Interviewer: The target here is a cytochrome c domain-containing protein from Nitrospiria, and the sequence may be only one domain of it. The binder is a minibinder of 91 residues.
Target sequence: MLFLTLILTTSLMIACTTSEQPAAPSTQSKQDIQSSEAGKNLFKQHCAACHPDGGNVIKPEKTLHKEALAAHSIKTPEDIIGKMRNPGPGMSMFDTTTIPDNQAQEIAEYILKTF
Starting binder: DEELRRLMEKAMSKVKDPEVRRIMRRIERLLRRAMREAGDNDPRLAQTVKIAIKQLRVILDYVPDFDPERAKRVLERFLSWAQERLAAAAQ

Folding the sequences together gives this model.
Amino acid sequence: MLFLTLILTTSLMIACTTSEQPAAPSTQSKQDIQSSEAGKNLFKQHCAACHPDGGNVIKPEKTLHKEALAAHSIKTPEDIIGKMRNPGPGMSMFDTTTIPDNQAQEIAEYILKTF
Amino acid sequence: DEELRRLMEKAMSKVKDPEVRRIMRRIERLLRRAMREAGDNDPRLAQTVKIAIKQLRVILDYVPDFDPERAKRVLERFLSWAQERLAAAAQ
């Protein structure tokens, strides 16, 4: 009785500790992490001087948080990119030479995901 | 370079608070040092300086309108950001 219980417990522990590496990161998981890091790095490079932590040092009410973005009709990556290409006062314009469209998409997705 | 000098002179003429002016001069010295280090041999550092000056231009358009404490916070955050970016670019 005791030895059968120990064997079943050991088998359960082995199953729980099997190095079944189902956590070999899927391509999608690595792709998501790489997109996050690229967007984050681009944001640090181009945006964080004026938008530290998603705030706004020039116009404090116009933050990058979802509620503030929605209050100004900014909800999609395309809306954010539109502001980057044609900003109002207090923000630099970013043309496609400075920030290509693929990089602008990564920044916009990072903003919507993070703040 | 000449763009940074003109930018700083224009902003300095509008700012009276001694602490704000001191931070602006620290920013100018940082960027001038980085421009000298970049020269023609470090395109990443040169690009980082170019980006920093672009952001600084926008900030300095508004700094004279801020009260001194807000101006200090904004410029100190810019200085910290620029130091971090330049260190990352220099390898």
């Amino acid at each position: 009785m005791l030895f059968l219980t120990l064997i079943l417990t050991t088998s359960l522990m082995i199953a729980c500790t099997t190095s079944e590496q189902p956590a070999a990161p899927s391509t999608q998981s690595k792709q998501d992490i790489q997109s996050s890091e690229a967007g984050k790095n681009l944001f640090k490079q181009h945006c964080a001087a004026c938008h530290p932590d998603g705030g706004n040092v020039i116009k404090p009410e116009k933050t990058l948080h979802k509620e503030a973005l929605a209050a100004h009709s900014i909800k999609t990556p395309e809306d954010i990119i539109g502001k980057m290409r044609n900003p109002g006062p207090g923000m630099s314009m970013f043309d496609t030479t400075t920030i290509p469209d693929n990089q602008a998409q990564e920044i916009a997705e990072y903003i919507l995901k993070t703040f | 370079d000449e763009e940074l000098r003109r930018l700083m002179e224009k902003a300095m003429s509008k700012v009276k608070d001694p602490e704000v002016r001191r931070i602006m001069r620290r920013i100018e010295r940082l960027l001038r040092r980085a421009m000298r280090e970049a020269g023609d041999n470090d395109p990443r550092l040169a690009q980082t300086v170019k980006i920093a000056i672009k952001q600084l231009r926008v900030i300095l358009d508004y700094v004279p309108d801020f009260d001194p404490e807000r101006a200090k916070r904004v410029l100190e955050r810019f200085l910290s950001w620029a130091q971090e970016r330049l260190a990352a670019a220099a390898q």
What does the site look like?

Designer: Cytochrome c domains typically hold haem through a CxxCH motif, here C47 to H51 of the target. The binder covers the helix around that motif, from K44 to C50, and nearby loops, chiefly V57 to P60 and P89 to F94. Two binder helices do the work. On helix 3, I51, K54, Q55, V58, I59 and Y62 face the target; on helix 4, R70, V74, R77, W81 and R85 do. One caution: every structure and every verdict here is computed, and no binding has been measured.

Interviewer: Take the first variant, I51L/K54R/V58L/R85Y. What do the old residues touch?

Designer: On helix 3, I51 rests against the target's Q45 and H46, K54 lies along S92 and F94 and hydrogen-bonds to the backbone of M93, and V58 sits on G90 and S92. On helix 4, R85 lies against K44. Together, the four substitutions are expected to hurt badly. The model finds no dependable placement for this variant, so there are no new contacts to read and no single change to blame.

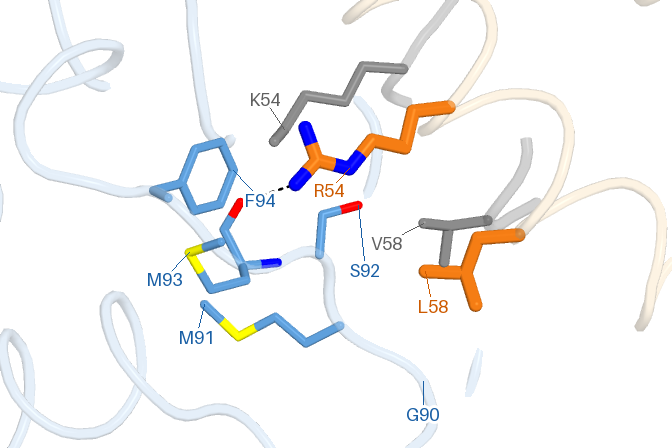
V58L and K54R in close-up, with the old side chains gray, the new ones orange and the target's G90, M91, S92, M93 and F94 blue. Here and below, any dashes link polar atoms that lie close in one sampled model; some don't hold up in repeat predictions, and the text doesn't count them.

Interviewer: Next, still on the starting design, comes K54W/F66Y/R70I/F78M.

Designer: K54 has the contacts I just described. R70, on helix 4, hydrogen-bonds to the backbone of the target's I58 and leans on P60. F66, in the loop between the helices, only grazes V57 and I58, and F78 on helix 4 only grazes A49. Predicted affinity decreases sharply. Again the modelled pose is unreliable, so the cause stays open among the four.

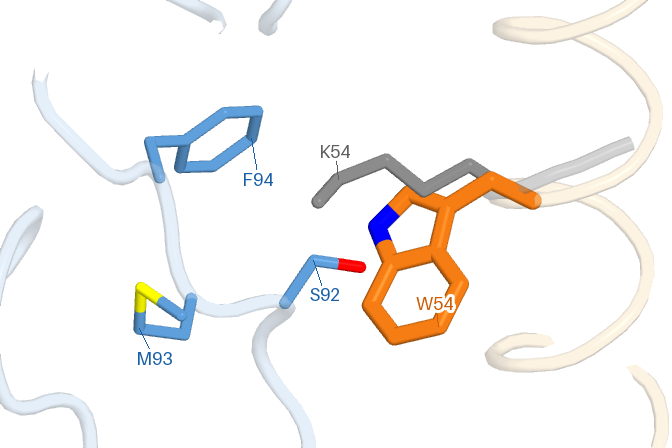
K54W laid onto the earlier design's pose, beside the target's S92, M93 and F94.

Interviewer: And I51N/Q55T/F78L/R85A?

Designer: The new position here is Q55, in the middle of helix 3. Its side chain hydrogen-bonds to the backbone of the target's H46 and also covers A49. I51, F78 and R85 touch what they did before. This variant, too, is expected to hurt a great deal, and without a trustworthy pose the contacts cannot say which substitution matters.

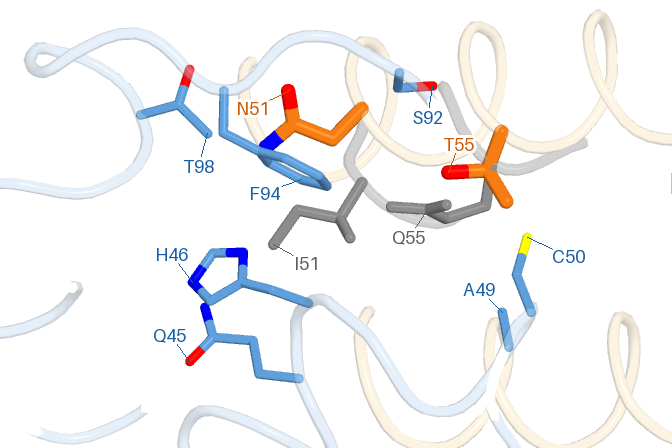
Q55T and I51N near the target's Q45, H46, A49, C50, S92, F94 and T98.

Interviewer: Now a single substitution, R85Q. The old arginine lies against the target's K44.

Designer: Predicted affinity hardly moves, so the working design stays as it is. Q85 makes only light contact with K44 and Q45. Arginine and lysine are both positively charged, so R85 probably gains little from its neighbor, which would explain why losing it costs little.

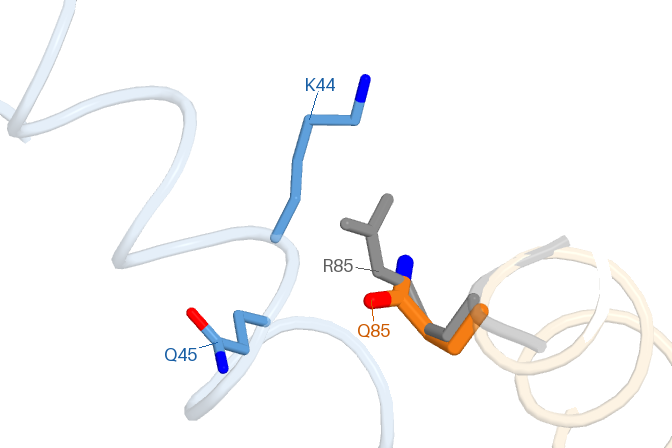
R85Q beside the target's K44 and Q45.

Interviewer: What about V58F? That valine sits on the target's G90 and S92.

Designer: It is expected to hurt. F58 reaches G90, M91 and S92, which is more of the loop than valine covers, but K54 loses its contacts with S92 and F94. The larger ring may be crowding its neighbor.

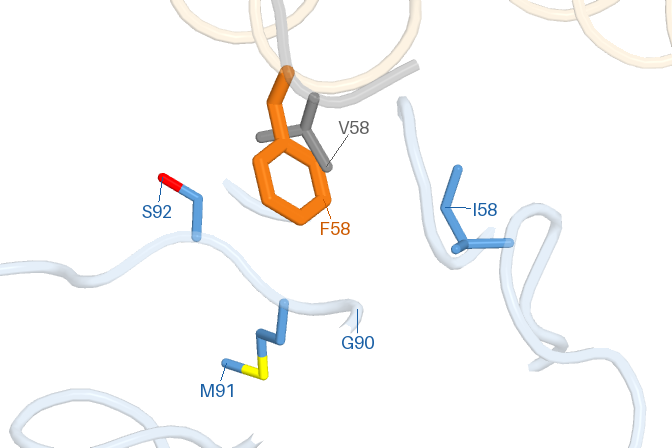
V58F against the target's I58, G90, M91 and S92.

Interviewer: Then I51L/Q55W/R70K/F78H, again on the starting design.

Designer: That alters I51 on Q45 and H46, Q55 with its hydrogen bond at H46, R70 with its hydrogen bond at I58, and the lightly placed F78 near A49. Predicted affinity decreases by a wide margin. No reliable pose emerges, so the blame cannot be divided.

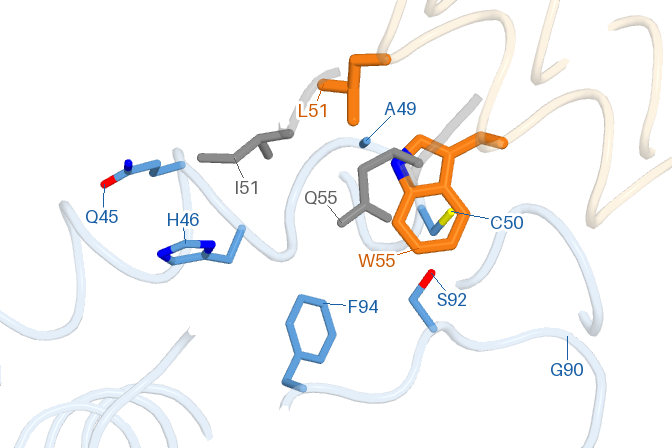
Q55W and I51L near the target's Q45, H46, A49, C50, G90, S92 and F94.

Interviewer: R77H is next. On helix 4, R77 rests on the target's P52.

Designer: This one is expected to help, and H77 joins the working design. The histidine keeps P52, adds contact with A49, and hydrogen-bonds to the backbone of A48 and A49. Those polar contacts are the likely source of the gain.

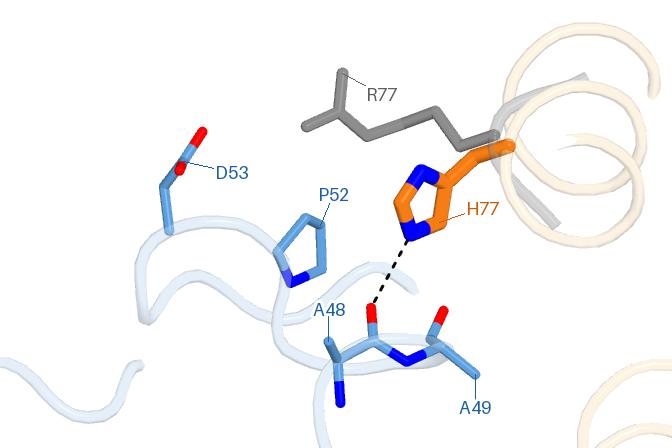
R77H near the target's A48, A49, P52 and D53.

Interviewer: With H77 in place, what does H77V do?

Designer: It swaps a side chain that can hydrogen-bond for one that cannot. Predicted affinity decreases, and H77 stays. V77 still touches P52, but the hydrogen bonds to A48 and A49 are gone, which fits the idea that they matter.

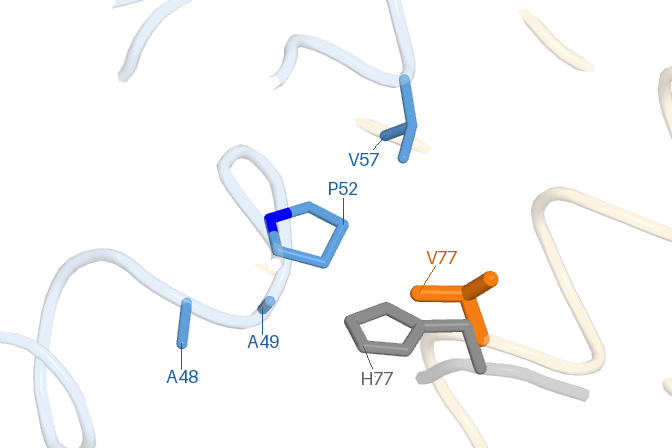
H77V beside the target's A48, A49, P52 and V57.

Interviewer: F66M goes back to the loop, where the phenylalanine lightly touches the target's V57 and I58.

Designer: No real change is expected. M66 makes the same light contact with the same two residues, one greasy side chain standing in for another, and the working design keeps F66.

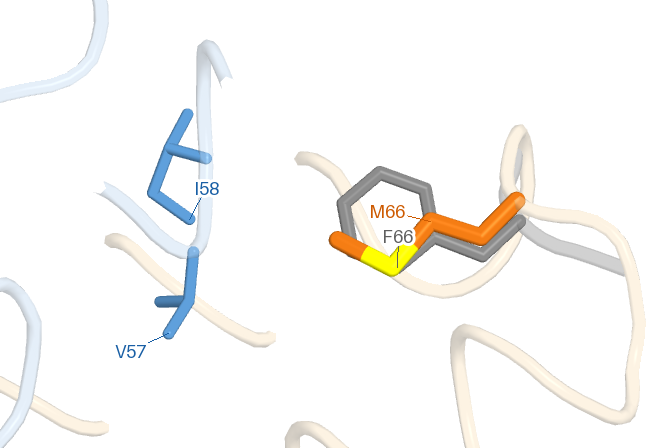
F66M beside the target's V57 and I58.

Interviewer: Q55V tests the center of helix 3 by itself. Q55 holds the backbone of the target's H46 and covers A49.

Designer: The predicted loss is large. V55 has only slight contact with A49 and C50, and the hydrogen bond to H46 disappears. Valine's side chain has no polar group to replace it, which is probably the main cost.

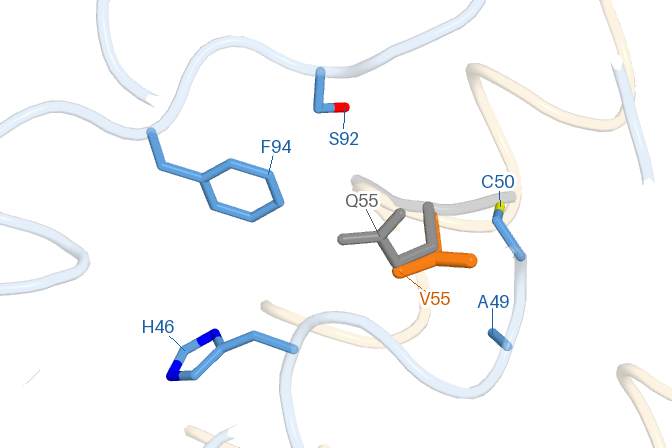
Q55V near the target's H46, A49, C50, S92 and F94.

Interviewer: I59L is a subtle one: same size, different branching. I59 sits on the target's C50.

Designer: Subtle or not, it is expected to hurt. L59 keeps C50 and even adds I58, so the listed contacts do not explain the drop. I59 stays.

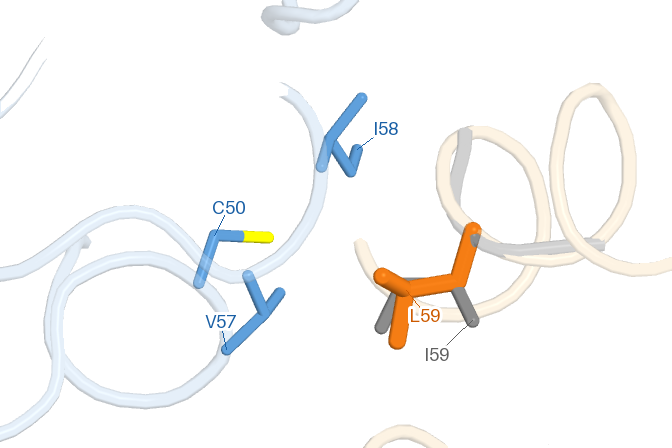
I59L beside the target's C50, V57 and I58.

Interviewer: R85Y is now tried alone. R85 still lies against K44, a like charge.

Designer: Predicted affinity decreases severely. That is surprising locally, because Y85 gains a hydrogen bond to Q45 and rests on it. Elsewhere, K54 loses its contact with F94, but whether that accounts for so large a drop is unclear.

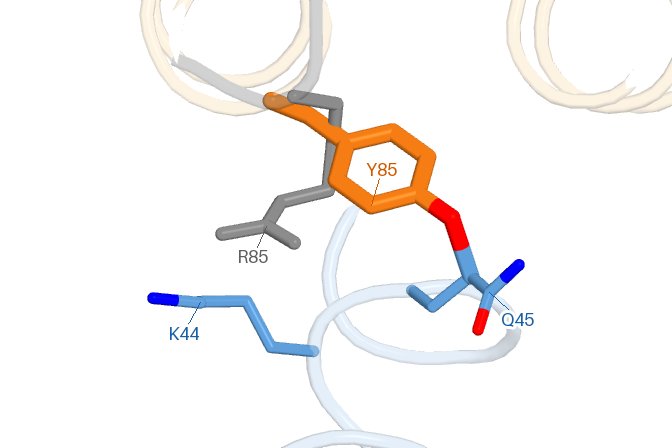
R85Y beside the target's K44 and Q45.

Interviewer: Back to position 55 with Q55F, an aromatic ring in place of the amide that bonds to H46 and covers A49.

Designer: It is expected to hurt badly, even though F55 touches H46, A49, S92 and F94. The hydrogen bond to the H46 backbone is lost, and I51, K54 and V58 each lose a contact. More surface touched does not seem to make up for the missing polar partner.

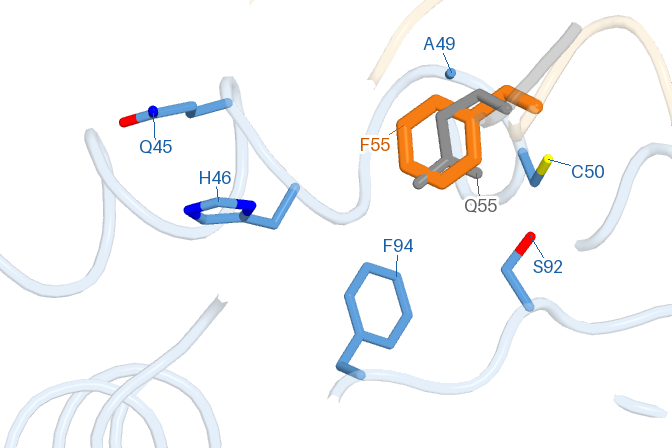
Q55F near the target's Q45, H46, A49, C50, S92 and F94.

Interviewer: Now a set of four, K54L/Q55N/D61E/R85Q.

Designer: K54 touches S92 and F94 and bonds to the backbone of M93, Q55 holds H46, and R85 lies by K44. D61, on helix 3, has no steady contact with the target. Predicted affinity increases, and all four carry forward. N55 keeps the hydrogen bond to H46 and the contact with A49. The backbone of L54 now bonds to S92, and Q85 rests on Q45. Nearby, Q47 and K50 gain hydrogen bonds at T98. R85Q alone made little difference earlier, but the credit cannot be split among the others.

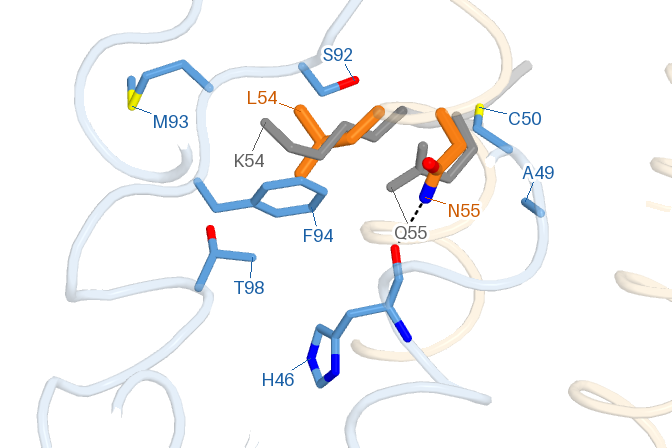
Q55N and K54L near the target's H46, A49, C50, S92, M93, F94 and T98.

Interviewer: From that working design, what of Q47F/K50S/N55H/H77T?

Designer: The old residues all make hydrogen bonds: Q47 and K50 at T98, N55 at H46, and H77 at A48 and A49. Together, the changes are expected to hurt greatly. F47 moves to H46, S50 has no steady contact, and T77 keeps only P52. H55, by contrast, retains the bond to H46. Lost polar contacts at the other three positions are a plausible cause, though their shares are unknown.

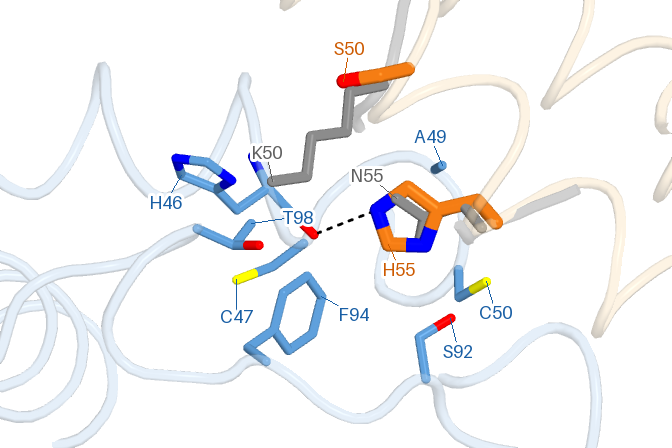
N55H and K50S near the target's H46, C47, A49, C50, S92, F94 and T98.

Interviewer: R70L, then. The arginine bonds to the backbone of V57 and I58 and leans on P60.

Designer: Predicted affinity decreases. L70 has no steady contact with the target at all. Leucine cannot make the arginine's hydrogen bonds, so their loss is the likely reason, and R70 stays.

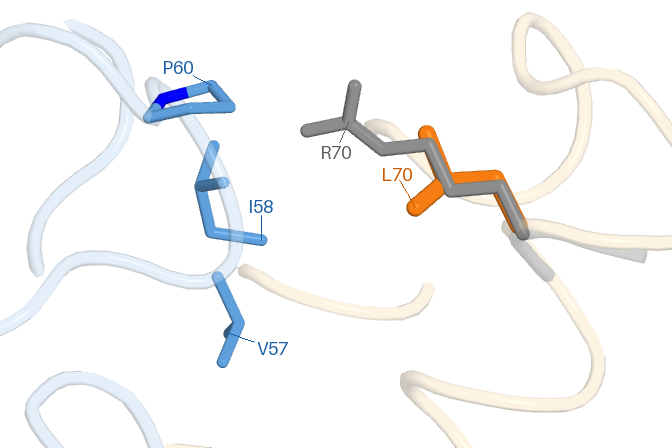
R70L near the target's V57, I58 and P60.

Interviewer: And Q47H, at the start of the helix 3 contact surface, where Q47 bonds to the backbone of T98?

Designer: It is expected to help, and H47 enters the working design. The histidine hydrogen-bonds to H46 and rests on T98, while K50 adds contact with T98 and N55 with C50. Bridging H46 and T98 may be what favors it.

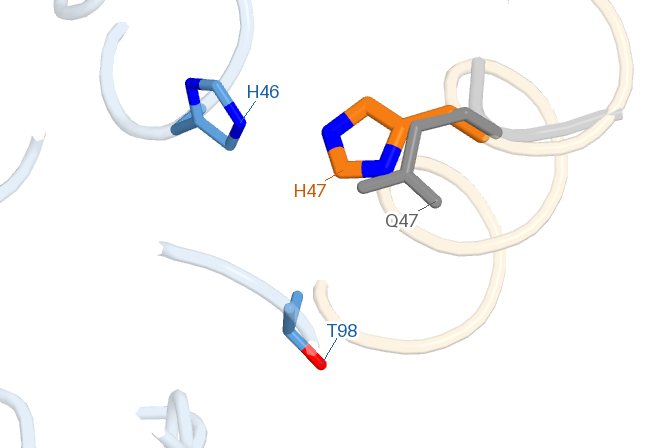
Q47H beside the target's H46 and T98.

Interviewer: So which design ends up best?

Designer: That last variant. Compared with the start it carries Q47H/K54L/Q55N/D61E/R77H/R85Q, and its predicted affinity is far higher.
Final design: DEELRRLMEKAMSKVKDPEVRRIMRRIERLLRRAMREAGDNDPRLAHTVKIAILNLRVILEYVPDFDPERAKRVLEHFLSWAQEQLAAAAQ

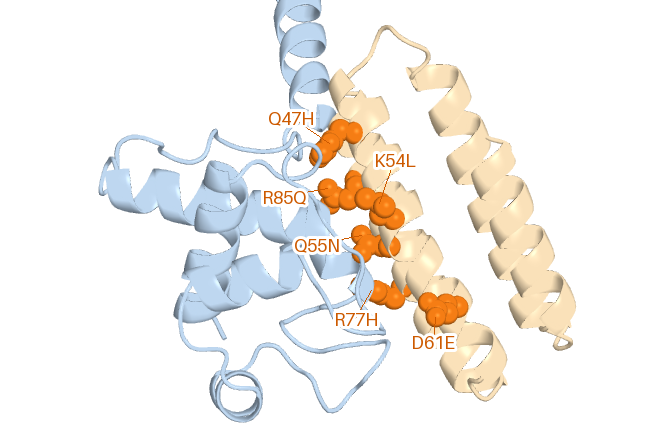
The whole final complex, with the target pale blue, the binder pale orange and the side chains that differ from the start shown as orange spheres.

Interviewer: What does this target want from a binder?

Designer: The predictions favor polar side chains that reach the target's exposed backbone, set among well-fitted greasy ones. Position 55 wants a compact amide, Q or N, to hold H46; valine and phenylalanine each fail there alone. Position 77 favors histidine for A48 and A49, and valine loses that. R70 should stay for I58 and P60, since leucine lets go of them. Histidine at 47 beats glutamine, linking H46 and T98.

Among the greasy positions, V58 and I59 are best left alone: phenylalanine at 58 and leucine at 59 are both predicted to weaken binding. F66 is more forgiving. Leucine at 54 sits well against F94 in the final model, but it arrived with other changes, so its own value is unproven. At 85, glutamine is tolerated beside K44 and Q45, while tyrosine is predicted to be costly. Y62, V74 and W81 also make contacts, but no variant tests them.

The thing to avoid is trading a hydrogen bond for bulk: extra contact alone does not rescue a variant in these predictions.